Antibody Fv variants against a phage associated protein

The target is a phage associated protein from Pseudomonadota.

Target sequence: MQVLLGEDFKRALKNYPKEDRRKIAEFIAHVQQNGLSGLPGRNKSSDNVPADDPQWLEKVRFAQRHNLWHYHIGIPKYNGGRYGDLTSAYILHYTLCDGFIKIIGFDRHPPFILPDIPK

Starting Fv, numbered sequentially along each chain: VH: QITLKESGPTLVKPTQTLTLTCTFSGFSADDPDVTVSWIRQPPGKALEWLASINMLDGNTNNPSLKSRLTVTKDTSKNQVVLTMTNMDPVDTATYYCARVRKDEEALGTFLVWGQGTLVTVSS VL: DIQMTQSPSSLSTSVGDRVTITCRASQGISKYLAWYQQKPGKAPKLLIYAASKLESGVASRFSGSGSGTDFTFTISSLQPEDVATYFCQQYYTTNTTFGQGTKLEIK

Modelled complex:
């Protein structure tokens, strides 16, 4: 599966710690080699908004409109769970497209905040 | 102007390790948008993708050759290096390096190629 | 792996003729098919990407069509400089694969 980097994410990548960049590179290589299968971290559609979120409907519609997903990248580390559902403090935001993904953000999780989608 | 050029031995004996270098200009090895691929073509046969190295030193390899291939980069020299172990006469081919195109609809195509280098595997 | 089957393997025709080459994928690849021209002793040249989009600087006599598994490459009027091997590439997956090529000759 091909991987594209969003321009804002690509620009921000230069400022990330070396260890964080290494883990992001491992994710990119994994997706390029294996697609989205066999990932250690939790990988979910971002339309799975917490039921008590005051902007629940708006966030669900936004995530569905843009095919928005998020992946627990193991930064700074995995906090436990089963392989394929491990969680971490930081996630990658990406859009799922036909034949590729576009990585557009890197944020803490929680809170449940959706990234801007560049035009 | 983007250019790539392959260099390395033209003759290798069976079982030996092949090391090829791709030297490039017109783009930075540190650019997160840069992916370089190795592709080979046996005489009169189809092209075969071997491996790619992405902007963050991540590797992808052809699954059929995975155990034999290593790709590294030397940012200071603008070089990407392919190492292929246990060479066999069937590995005789022209070896190319190419830059992967990054446009959404063209993502994974090869616009800019090196001239290629013929590697013959023979006793 | 996605196998690419190209037809015909060779073709001999006259200047000015319409040339048609086909490429079939073993599974769906959407529009992510490219066509290349390769002359002897040269690196491949990208002609078409996304099944039908002409690369900048490529002559308008070259065209492509198709989606899914079945793809067609056409030269509307063969020119002497078009003598080459033509091949397709699927780039739907990172494990990209190529057709075996069609050697095009002039009678």
């Amino acid at each position: 599966m091909q991987v594209l980097l969003g321009e804002d994410f690509k620009r921000a990548l230069k400022n990330y710690p070396k260890e964080d960049r290494r883990k992001i590179a491992e994710f990119i290589a994994h997706v390029q080699q294996n697609g989205l299968s066999g990932l250690p971290g939790r990988n979910k559609s971002s339309d799975n908004v917490p039921a008590d979120d005051p902007q629940w409907l708006e966030k669900v519609r936004f995530a569905q409109r843009h095919n928005l997903w998020h992946y627990h990248i193991g930064i700074p580390k995995y906090n436990g769970g089963r392989y394929g559902d491990l969680t971490s403090a930081y996630i990658l935001h990406y859009t799922l497209c036909d034949g590729f993904i576009k990585i557009i953000g890197f944020d803490r999780h929680p809170p449940f905040i959706l990234p801007d989608i560049p035009k | 102007q983007i250019t790539l050029k392959e260099s390395g031995p033209t003759l290798v004996k069976p079982t030996q390790t092949l090391t090829l270098t791709c030297t490039f200009s017109g783009f930075s090895a540190d650019d997160p948008d840069v992916t370089v691929s190795w592709i080979r073509q046996p005489p009169g046969k189809a092209l075969e993708w071997l491996a790619s190295i992405n902007m963050l030193d991540g590797n992808t390899n052809n699954p059929s050759l995975k155990s034999r291939l290593t790709v590294t980069k030397d940012t200071s020299k603008n070089q990407v290096v392919l190492t292929m172990t246990n060479m066999d006469p069937v590995d005789t081919a022209t070896y190319y390096c190419a830059r992967v195109r990054k446009d959404e609809e063209a993502l994974g195509t090869f616009l800019v190629w090196g001239q290629g280098t013929l590697v013959t595997v023979s006793s | 792996d996605i196998q690419m089957t190209q037809s015909p393997s060779s073709l001999s025709t006259s200047v000015g003729d319409r040339v048609t080459i086909t490429c079939r994928a073993s599974q769906g690849i959407s529009k992510y098919l490219a066509w290349y021209q390769q002359k002897p002793g040269k690196a491949p040249k990208l002609l078409i990407y996304a099944a039908s989009k002409l690369e900048s600087g490529v002559a308008s006599r070259f065209s492509g069509s198709g989606s899914g598994t079945d793809f067609t490459f056409t030269i509307s009027s063969l020119q002497p400089e078009d003598v080459a091997t033509y091949f397709c590439q699927q780039y739907y997956t990172t494990n990209t694969t190529f057709g075996q090529g069609t050697k095009l000759e002039i009678k």

All structures and binding effects described here are computed predictions, not experimental measurements.

The first step makes VH Lys102Val in CDR-H3 of the starting design, and predicted affinity is higher. The lysine only grazes target Val3 and Leu4, and the valine keeps just a light contact with Leu4. Since no contact is added, the benefit may come from replacing a long, charged side chain with a compact, nonpolar one beside a hydrophobic stretch of target strand. This variant becomes the incumbent, the best design so far and the base for the next mutation.

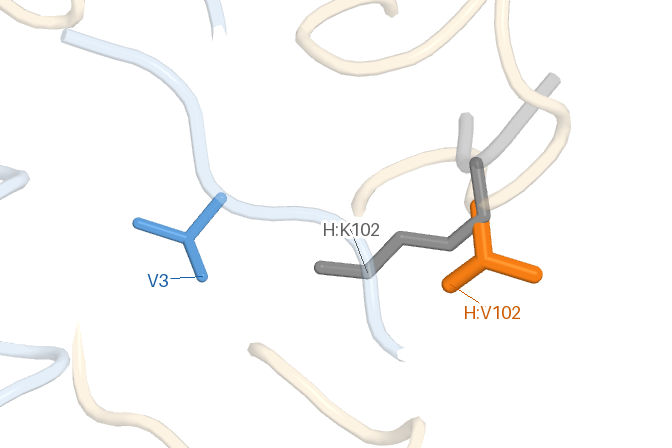
VH Lys102Val beside target Val3, with the old side chain in gray, the new one in orange and the target in blue. In every panel, a dashed line is a polar contact in that particular model; the text counts only contacts that most of the models share.

VL Thr94Glu, in CDR-L3, is predicted to destabilize the complex severely. The threonine rests against target Met1, Gln2 and Gln32 and hydrogen bonds to the Gln32 backbone. The mutant cannot be placed reliably on the target, so its contacts are unknown. A longer, charged side chain probably fits poorly where a small hydroxyl group meets the backbone. The threonine stays.

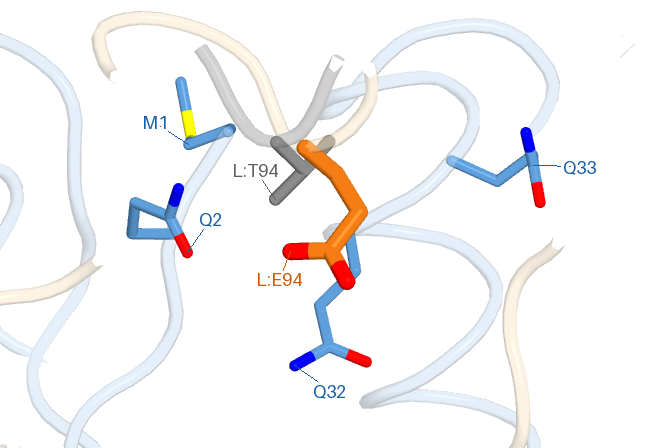
VL Thr94Glu with target Met1, Gln2, Gln32 and Gln33.

With VH Pro32Trp in CDR-H1, predicted affinity is about the same. Proline lies against Lys10, Leu13 and Lys14 on a target helix, whereas tryptophan keeps Lys14 and reaches Arg21. Elsewhere, the backbone of VL Thr93 gains a hydrogen bond to target Gln2. The large ring seems to trade one patch of surface for another, and the incumbent is unchanged.

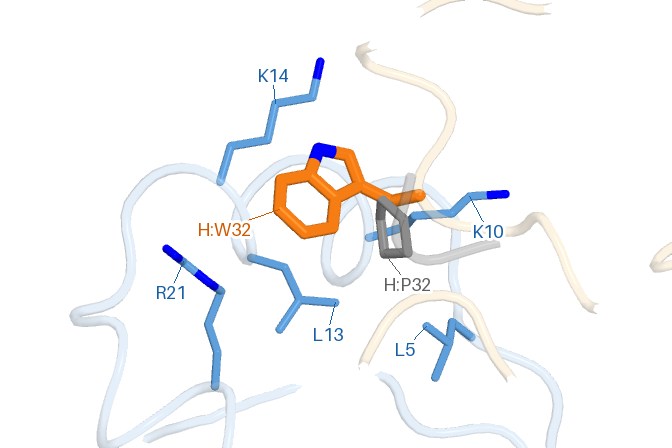
VH Pro32Trp with target Lys10, Leu13, Lys14 and Arg21.

The next step, VL Tyr32His in CDR-L1, is predicted to stabilize the complex. Tyrosine hydrogen bonds to the backbone of target Asp98, while histidine only brushes Asp98 and Gly99. The bond from the VL Thr93 backbone to target Gln2 appears again, but it brought no gain in the previous step, so the contacts do not readily explain the result. A smaller ring may simply sit more easily beside this target loop. The histidine is carried forward.

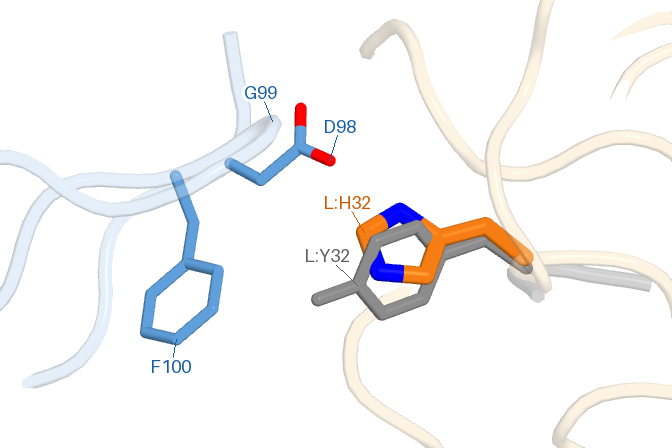
VL Tyr32His beside target Asp98, Gly99 and Phe100.

Predicted affinity is higher with VH Gly58Ala + VL Tyr91His. In CDR-H2, the glycine makes only glancing contact with target Ala25 and Ala29, and the added methyl group settles against Ala25, a reasonable match for a helix face of small nonpolar residues. In CDR-L3, position 91 bonds to target Gln2 through its backbone with either side chain.

Other contacts shift too. VL His32 gains a hydrogen bond to the target Asp98 backbone, VH Pro32 moves from target Leu5 and Leu13 to Lys14, VH Thr60 leaves target Gln33, and VH Asp33 comes near the like charge of target Glu7. Both mutations enter the incumbent, and neither can be credited alone.

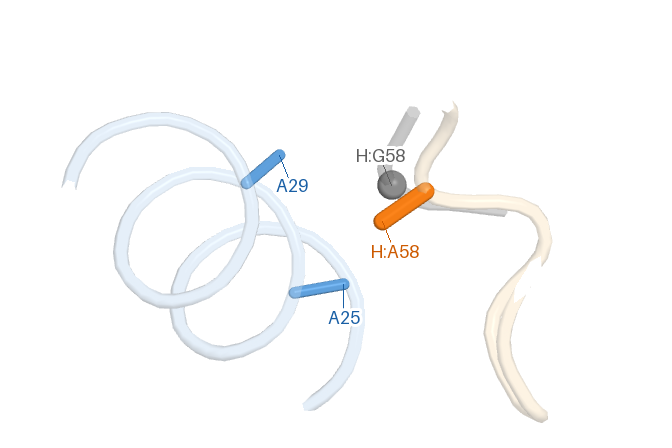
VH Gly58Ala with target Ala25 and Ala29.

VH Val102Trp + VH Leu107Phe, both in CDR-H3, gives lower predicted affinity. Tryptophan lies against target Val3 and Leu4, where valine hardly reached Leu4. Phenylalanine keeps the leucine's contacts with target Gln2 and Phe100 and adds Leu4. The extra contact does not help, perhaps because two aromatic rings crowd the loop against the target's strands, although either mutation could be responsible. The pair is dropped.

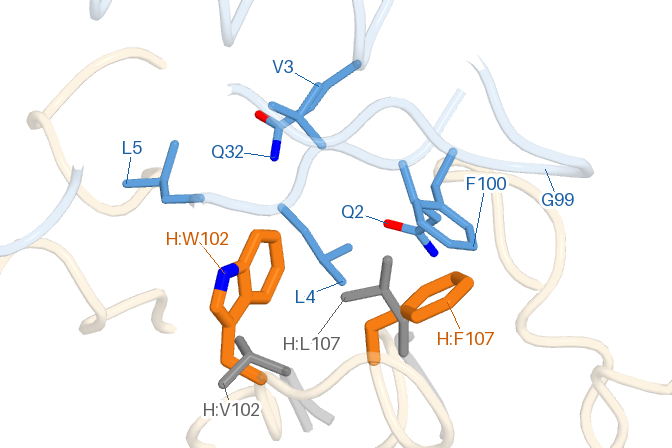
VH Val102Trp + VH Leu107Phe with target Gln2, Val3, Leu4 and Phe100.

For VH Pro32His + VL Tyr92Asp, predicted affinity is far lower. In the incumbent, the proline touches target Lys10 and Lys14, and the CDR-L3 tyrosine covers target Asp98 and Gly99 while hydrogen bonding to Asp98. No dependable bound structure emerges for the variant. Aspartate would remove the ring and put a negative charge beside Asp98, which makes it the likelier cause, though this step does not separate the mutations. Neither is kept.

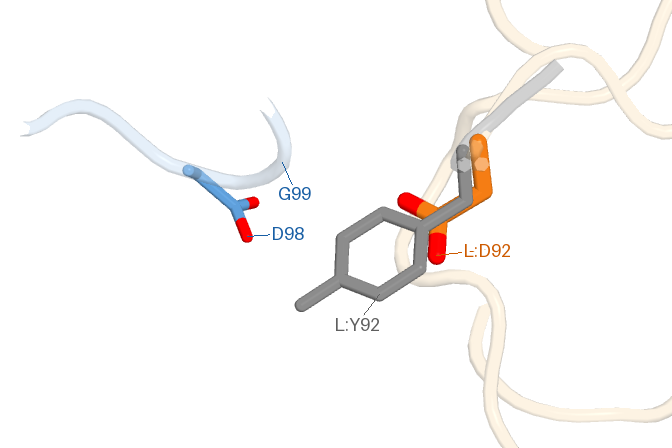
VL Tyr92Asp beside target Asp98 and Gly99.

VL Ser30Asn, in CDR-L1, leaves predicted affinity essentially unchanged. Both side chains hydrogen bond to target Asp98, and asparagine also leans against it. One small polar partner for this carboxylate appears to serve as well as another, and the incumbent keeps its serine.

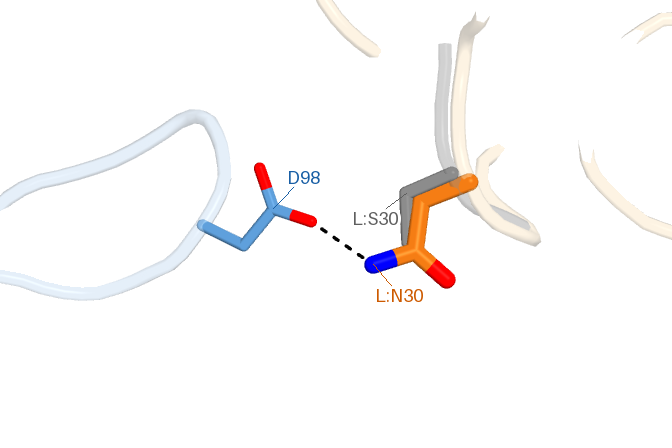
VL Ser30Asn beside target Asp98.

In CDR-H2, VH Leu56Gln is predicted to destabilize the complex. Leucine sits against Arg21 and Ala25 on a target helix, and glutamine touches both as well as Arg22. VH Pro32 and Thr60 pick up contacts and VH Asp33 moves away from target Glu7, but VH Glu104 loses its salt bridge to target Lys102. That loss may contribute, as may the poorer match of a polar amide to alanine and the aliphatic stem of arginine. The leucine is retained.

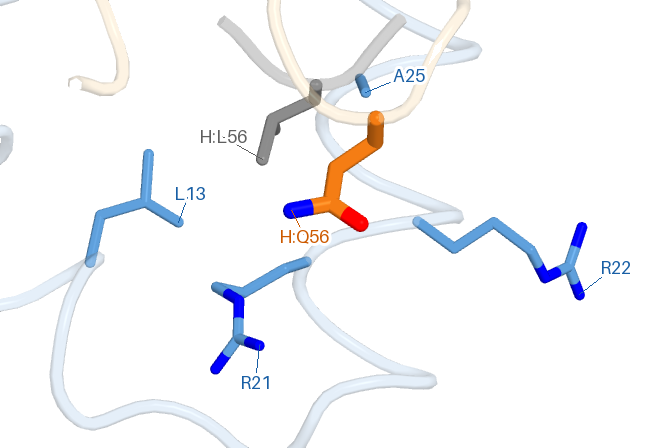
VH Leu56Gln with target Leu13, Arg21, Arg22 and Ala25.

VH Leu107Ile makes no appreciable difference to predicted affinity. The side chain stays on target Gln2 and exchanges target Phe100 for Leu4. Swapping one hydrophobic neighbor for another looks like an even trade, and the mutation is not adopted.

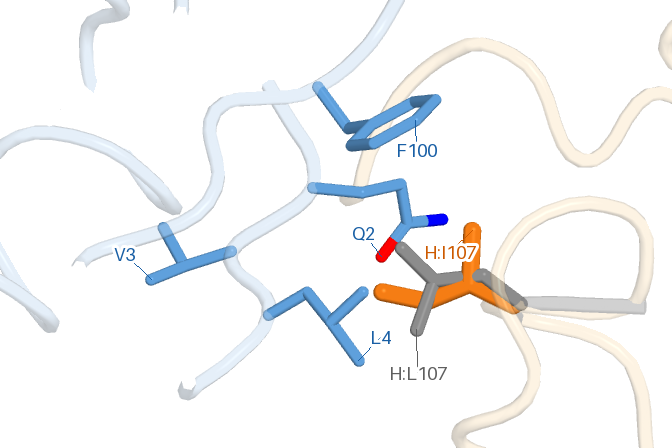
VH Leu107Ile with target Gln2, Val3, Leu4 and Phe100.

The combination VH Leu56Arg + VL Ser30Ile is predicted to destabilize the complex greatly. The variant has no trustworthy binding geometry, so only the old contacts offer clues. Arginine would bring a positive charge to where leucine meets target Arg21 and Ala25, and isoleucine cannot make the serine's hydrogen bond to target Asp98. Harm from the arginine would agree with the glutamine result at VH 56, but the isoleucine may contribute. The incumbent stands.

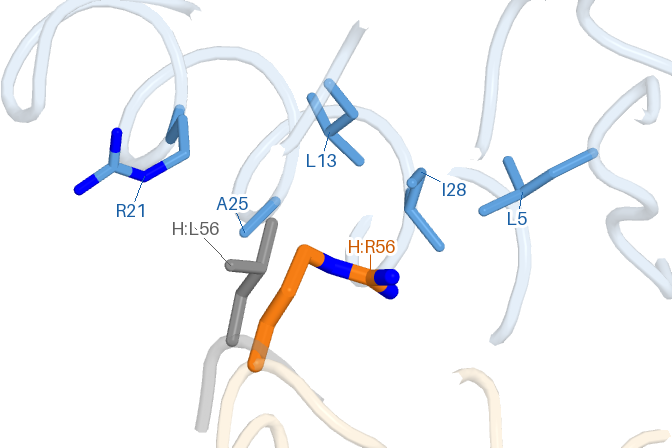
VH Leu56Arg with target Leu5, Leu13, Arg21, Ala25 and Ile28.

With VH Asn59Lys in CDR-H2, predicted affinity is higher. Neither residue engages the target much: asparagine skims Ala29, and lysine skims Ala29 and Gln33. The larger changes are in CDR-H1, where VH Asp31 gains contact and a salt bridge with target Lys10, VH Pro32 shifts from target Lys14 to Leu13, and VH Asp33 is no longer near target Glu7. VH Leu56 meanwhile loses target Ala25. The benefit may therefore be indirect, through an arrangement with better charge pairing. The lysine joins the incumbent.

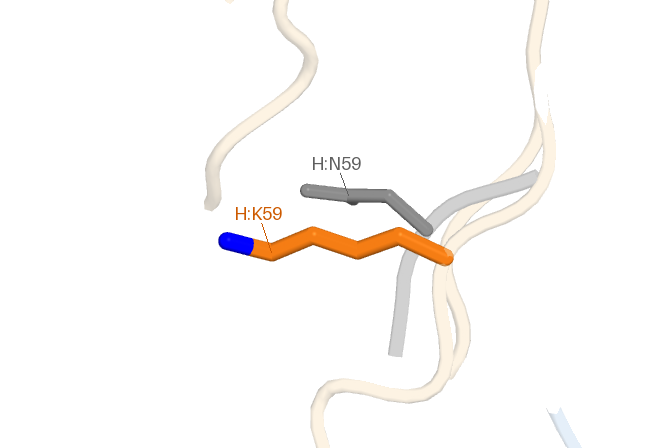
VH Asn59Lys, with no target residue close enough to be drawn.

Predicted affinity holds about level with VH Asn54Phe, also in CDR-H2. Asparagine scarcely reaches target Ile28, whereas phenylalanine spreads over Ala25, Ile28, Ala29 and Gln32, and VH Met55 gains contacts with target Leu13, Ile24 and Ala25. However, VH Asp31 and Pro32 both let go of target Lys10, breaking the Asp31 salt bridge. The new nonpolar contact plausibly just offsets that loss, and the asparagine stays.

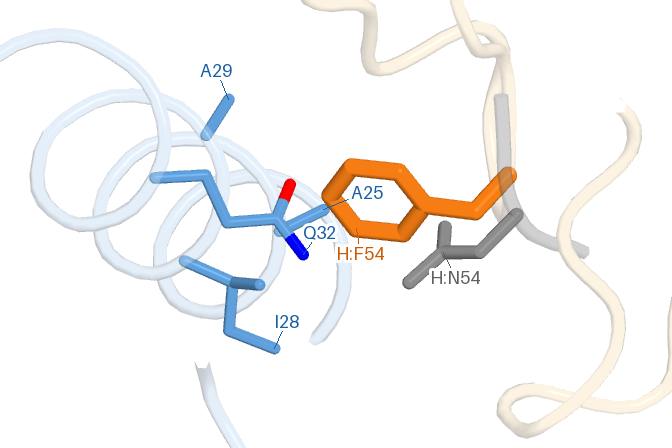
VH Asn54Phe with target Ala25, Ile28, Ala29 and Gln32.

VH Pro32Lys + VL Tyr92Val gives much lower predicted affinity. Proline touches target Lys10 and Leu13, but lysine finds no lasting partner on that positively charged helix. Valine loses the tyrosine's hydrogen bond to target Asp98 and its close fit over Asp98 and Gly99, leaving faint contact with Gln2 and Gly99. VH Met55 gains target Leu5 and Lys10, while VH Asp31 loses its salt bridge and VH Asp33 leaves target Leu5. Both mutated sites lose contacts, so the cost cannot be assigned to one, and the pair is discarded.

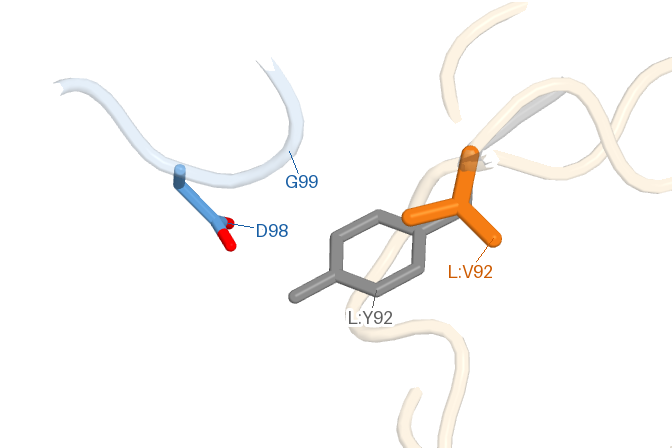
VL Tyr92Val beside target Asp98 and Gly99.

VH Leu107Val is predicted neither to stabilize nor to destabilize the complex noticeably. Like isoleucine, valine keeps target Gln2 and touches Leu4 in place of Phe100, suggesting that a shorter aliphatic side chain is enough here. The incumbent keeps leucine.

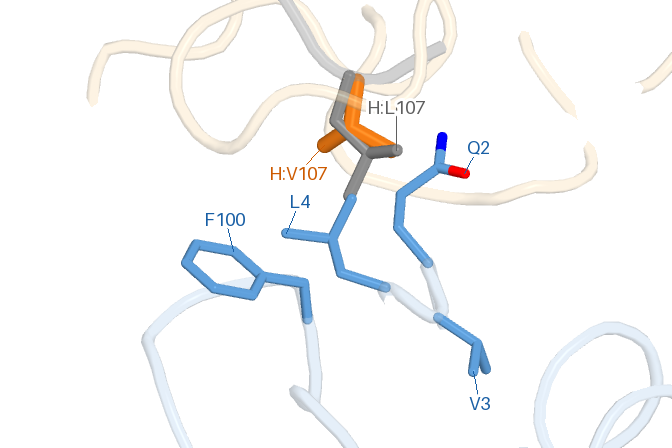
VH Leu107Val with target Gln2, Val3, Leu4 and Phe100.

After VL Ser30Gly, predicted affinity is much the same. Glycine gives up the hydrogen bond to target Asp98 and remains only marginally in contact with it. That bond therefore seems to be worth little, perhaps because water can replace it. The mutation is not carried forward.

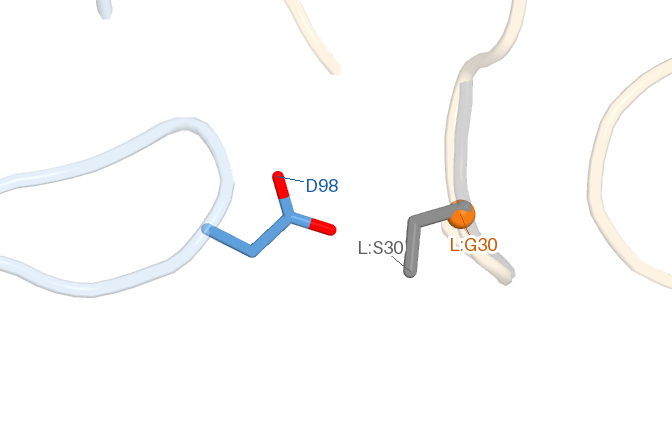
VL Ser30Gly beside target Asp98.

VH Pro32Leu has a predicted affinity similar to the incumbent's. Proline contacts target Lys10 and Leu13, and leucine contacts Leu13 and Lys14. As with tryptophan, a nonpolar replacement finds a neighboring patch of helix with no evident net benefit, so the proline remains.

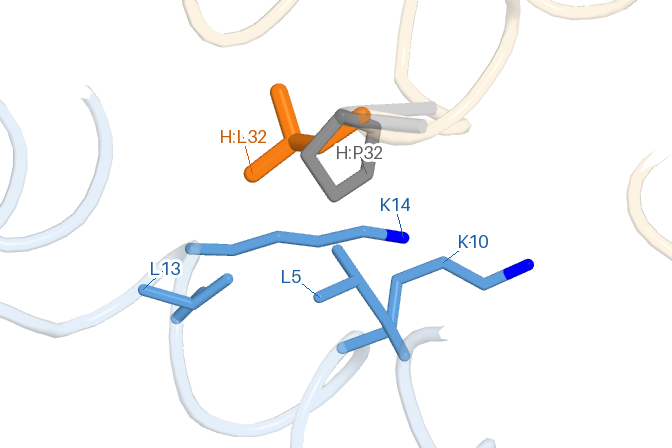
VH Pro32Leu with target Leu5, Lys10, Leu13 and Lys14.

The best design of the series carries VH Gly58Ala + VH Asn59Lys + VH Lys102Val + VL Tyr32His + VL Tyr91His. Its predicted affinity is far higher than that of the starting Fv, and its interface is modelled with confidence.

Final sequence: VH: QITLKESGPTLVKPTQTLTLTCTFSGFSADDPDVTVSWIRQPPGKALEWLASINMLDAKTNNPSLKSRLTVTKDTSKNQVVLTMTNMDPVDTATYYCARVRVDEEALGTFLVWGQGTLVTVSS VL: DIQMTQSPSSLSTSVGDRVTITCRASQGISKHLAWYQQKPGKAPKLLIYAASKLESGVASRFSGSGSGTDFTFTISSLQPEDVATYFCQQHYTTNTTFGQGTKLEIK

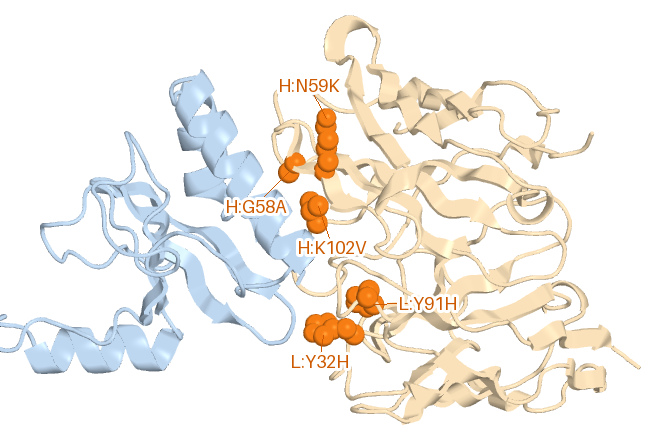
The whole final complex, with the target in pale blue, the binder in pale orange and the side chains that differ from the start as orange spheres.

Against the target's helices, the predictions favor acidic residues near Lys10 and nonpolar ones on the adjoining surface. VH Asp31 and Asp33 form salt bridges with target Lys10, VH Leu56 meets target Leu13 and Arg21, and VH Ala58 fits against target Ala25, Ile28 and Ala29. VH Thr60 rests on target Gln32 and Gln33, and the VH Asn61 backbone bonds to Gln33. Lysine is preferred to asparagine at VH 59, apparently for indirect reasons.

Along the target's strands, the predictions favor modest aliphatic side chains, with valine at VH 102 and leucine, isoleucine or valine at VH 107, while VH Glu104 pairs with target Lys102. The light chain holds the target's Asp98 loop through VL Tyr92 and His32, and both variants lacking that tyrosine fare far worse, though each also changes VH 32. The backbones of VL His91 and Thr93 bond to target Gln2, and the small, polar VL Thr94 bonds to the backbone of target Met1 and Gln32.

There is some latitude at VH 32 (proline, leucine or tryptophan), VH 54 (asparagine or phenylalanine) and VL 30 (serine, asparagine or glycine). The predictions argue against glutamate at VL 94 and glutamine at VH 56. On the evidence of paired mutations, they also disfavor arginine at VH 56, loss of the tyrosine at VL 92, and aromatic rings at VH 102 and 107 together. Matching the local charge and polarity appears to do more for predicted affinity than adding bulk.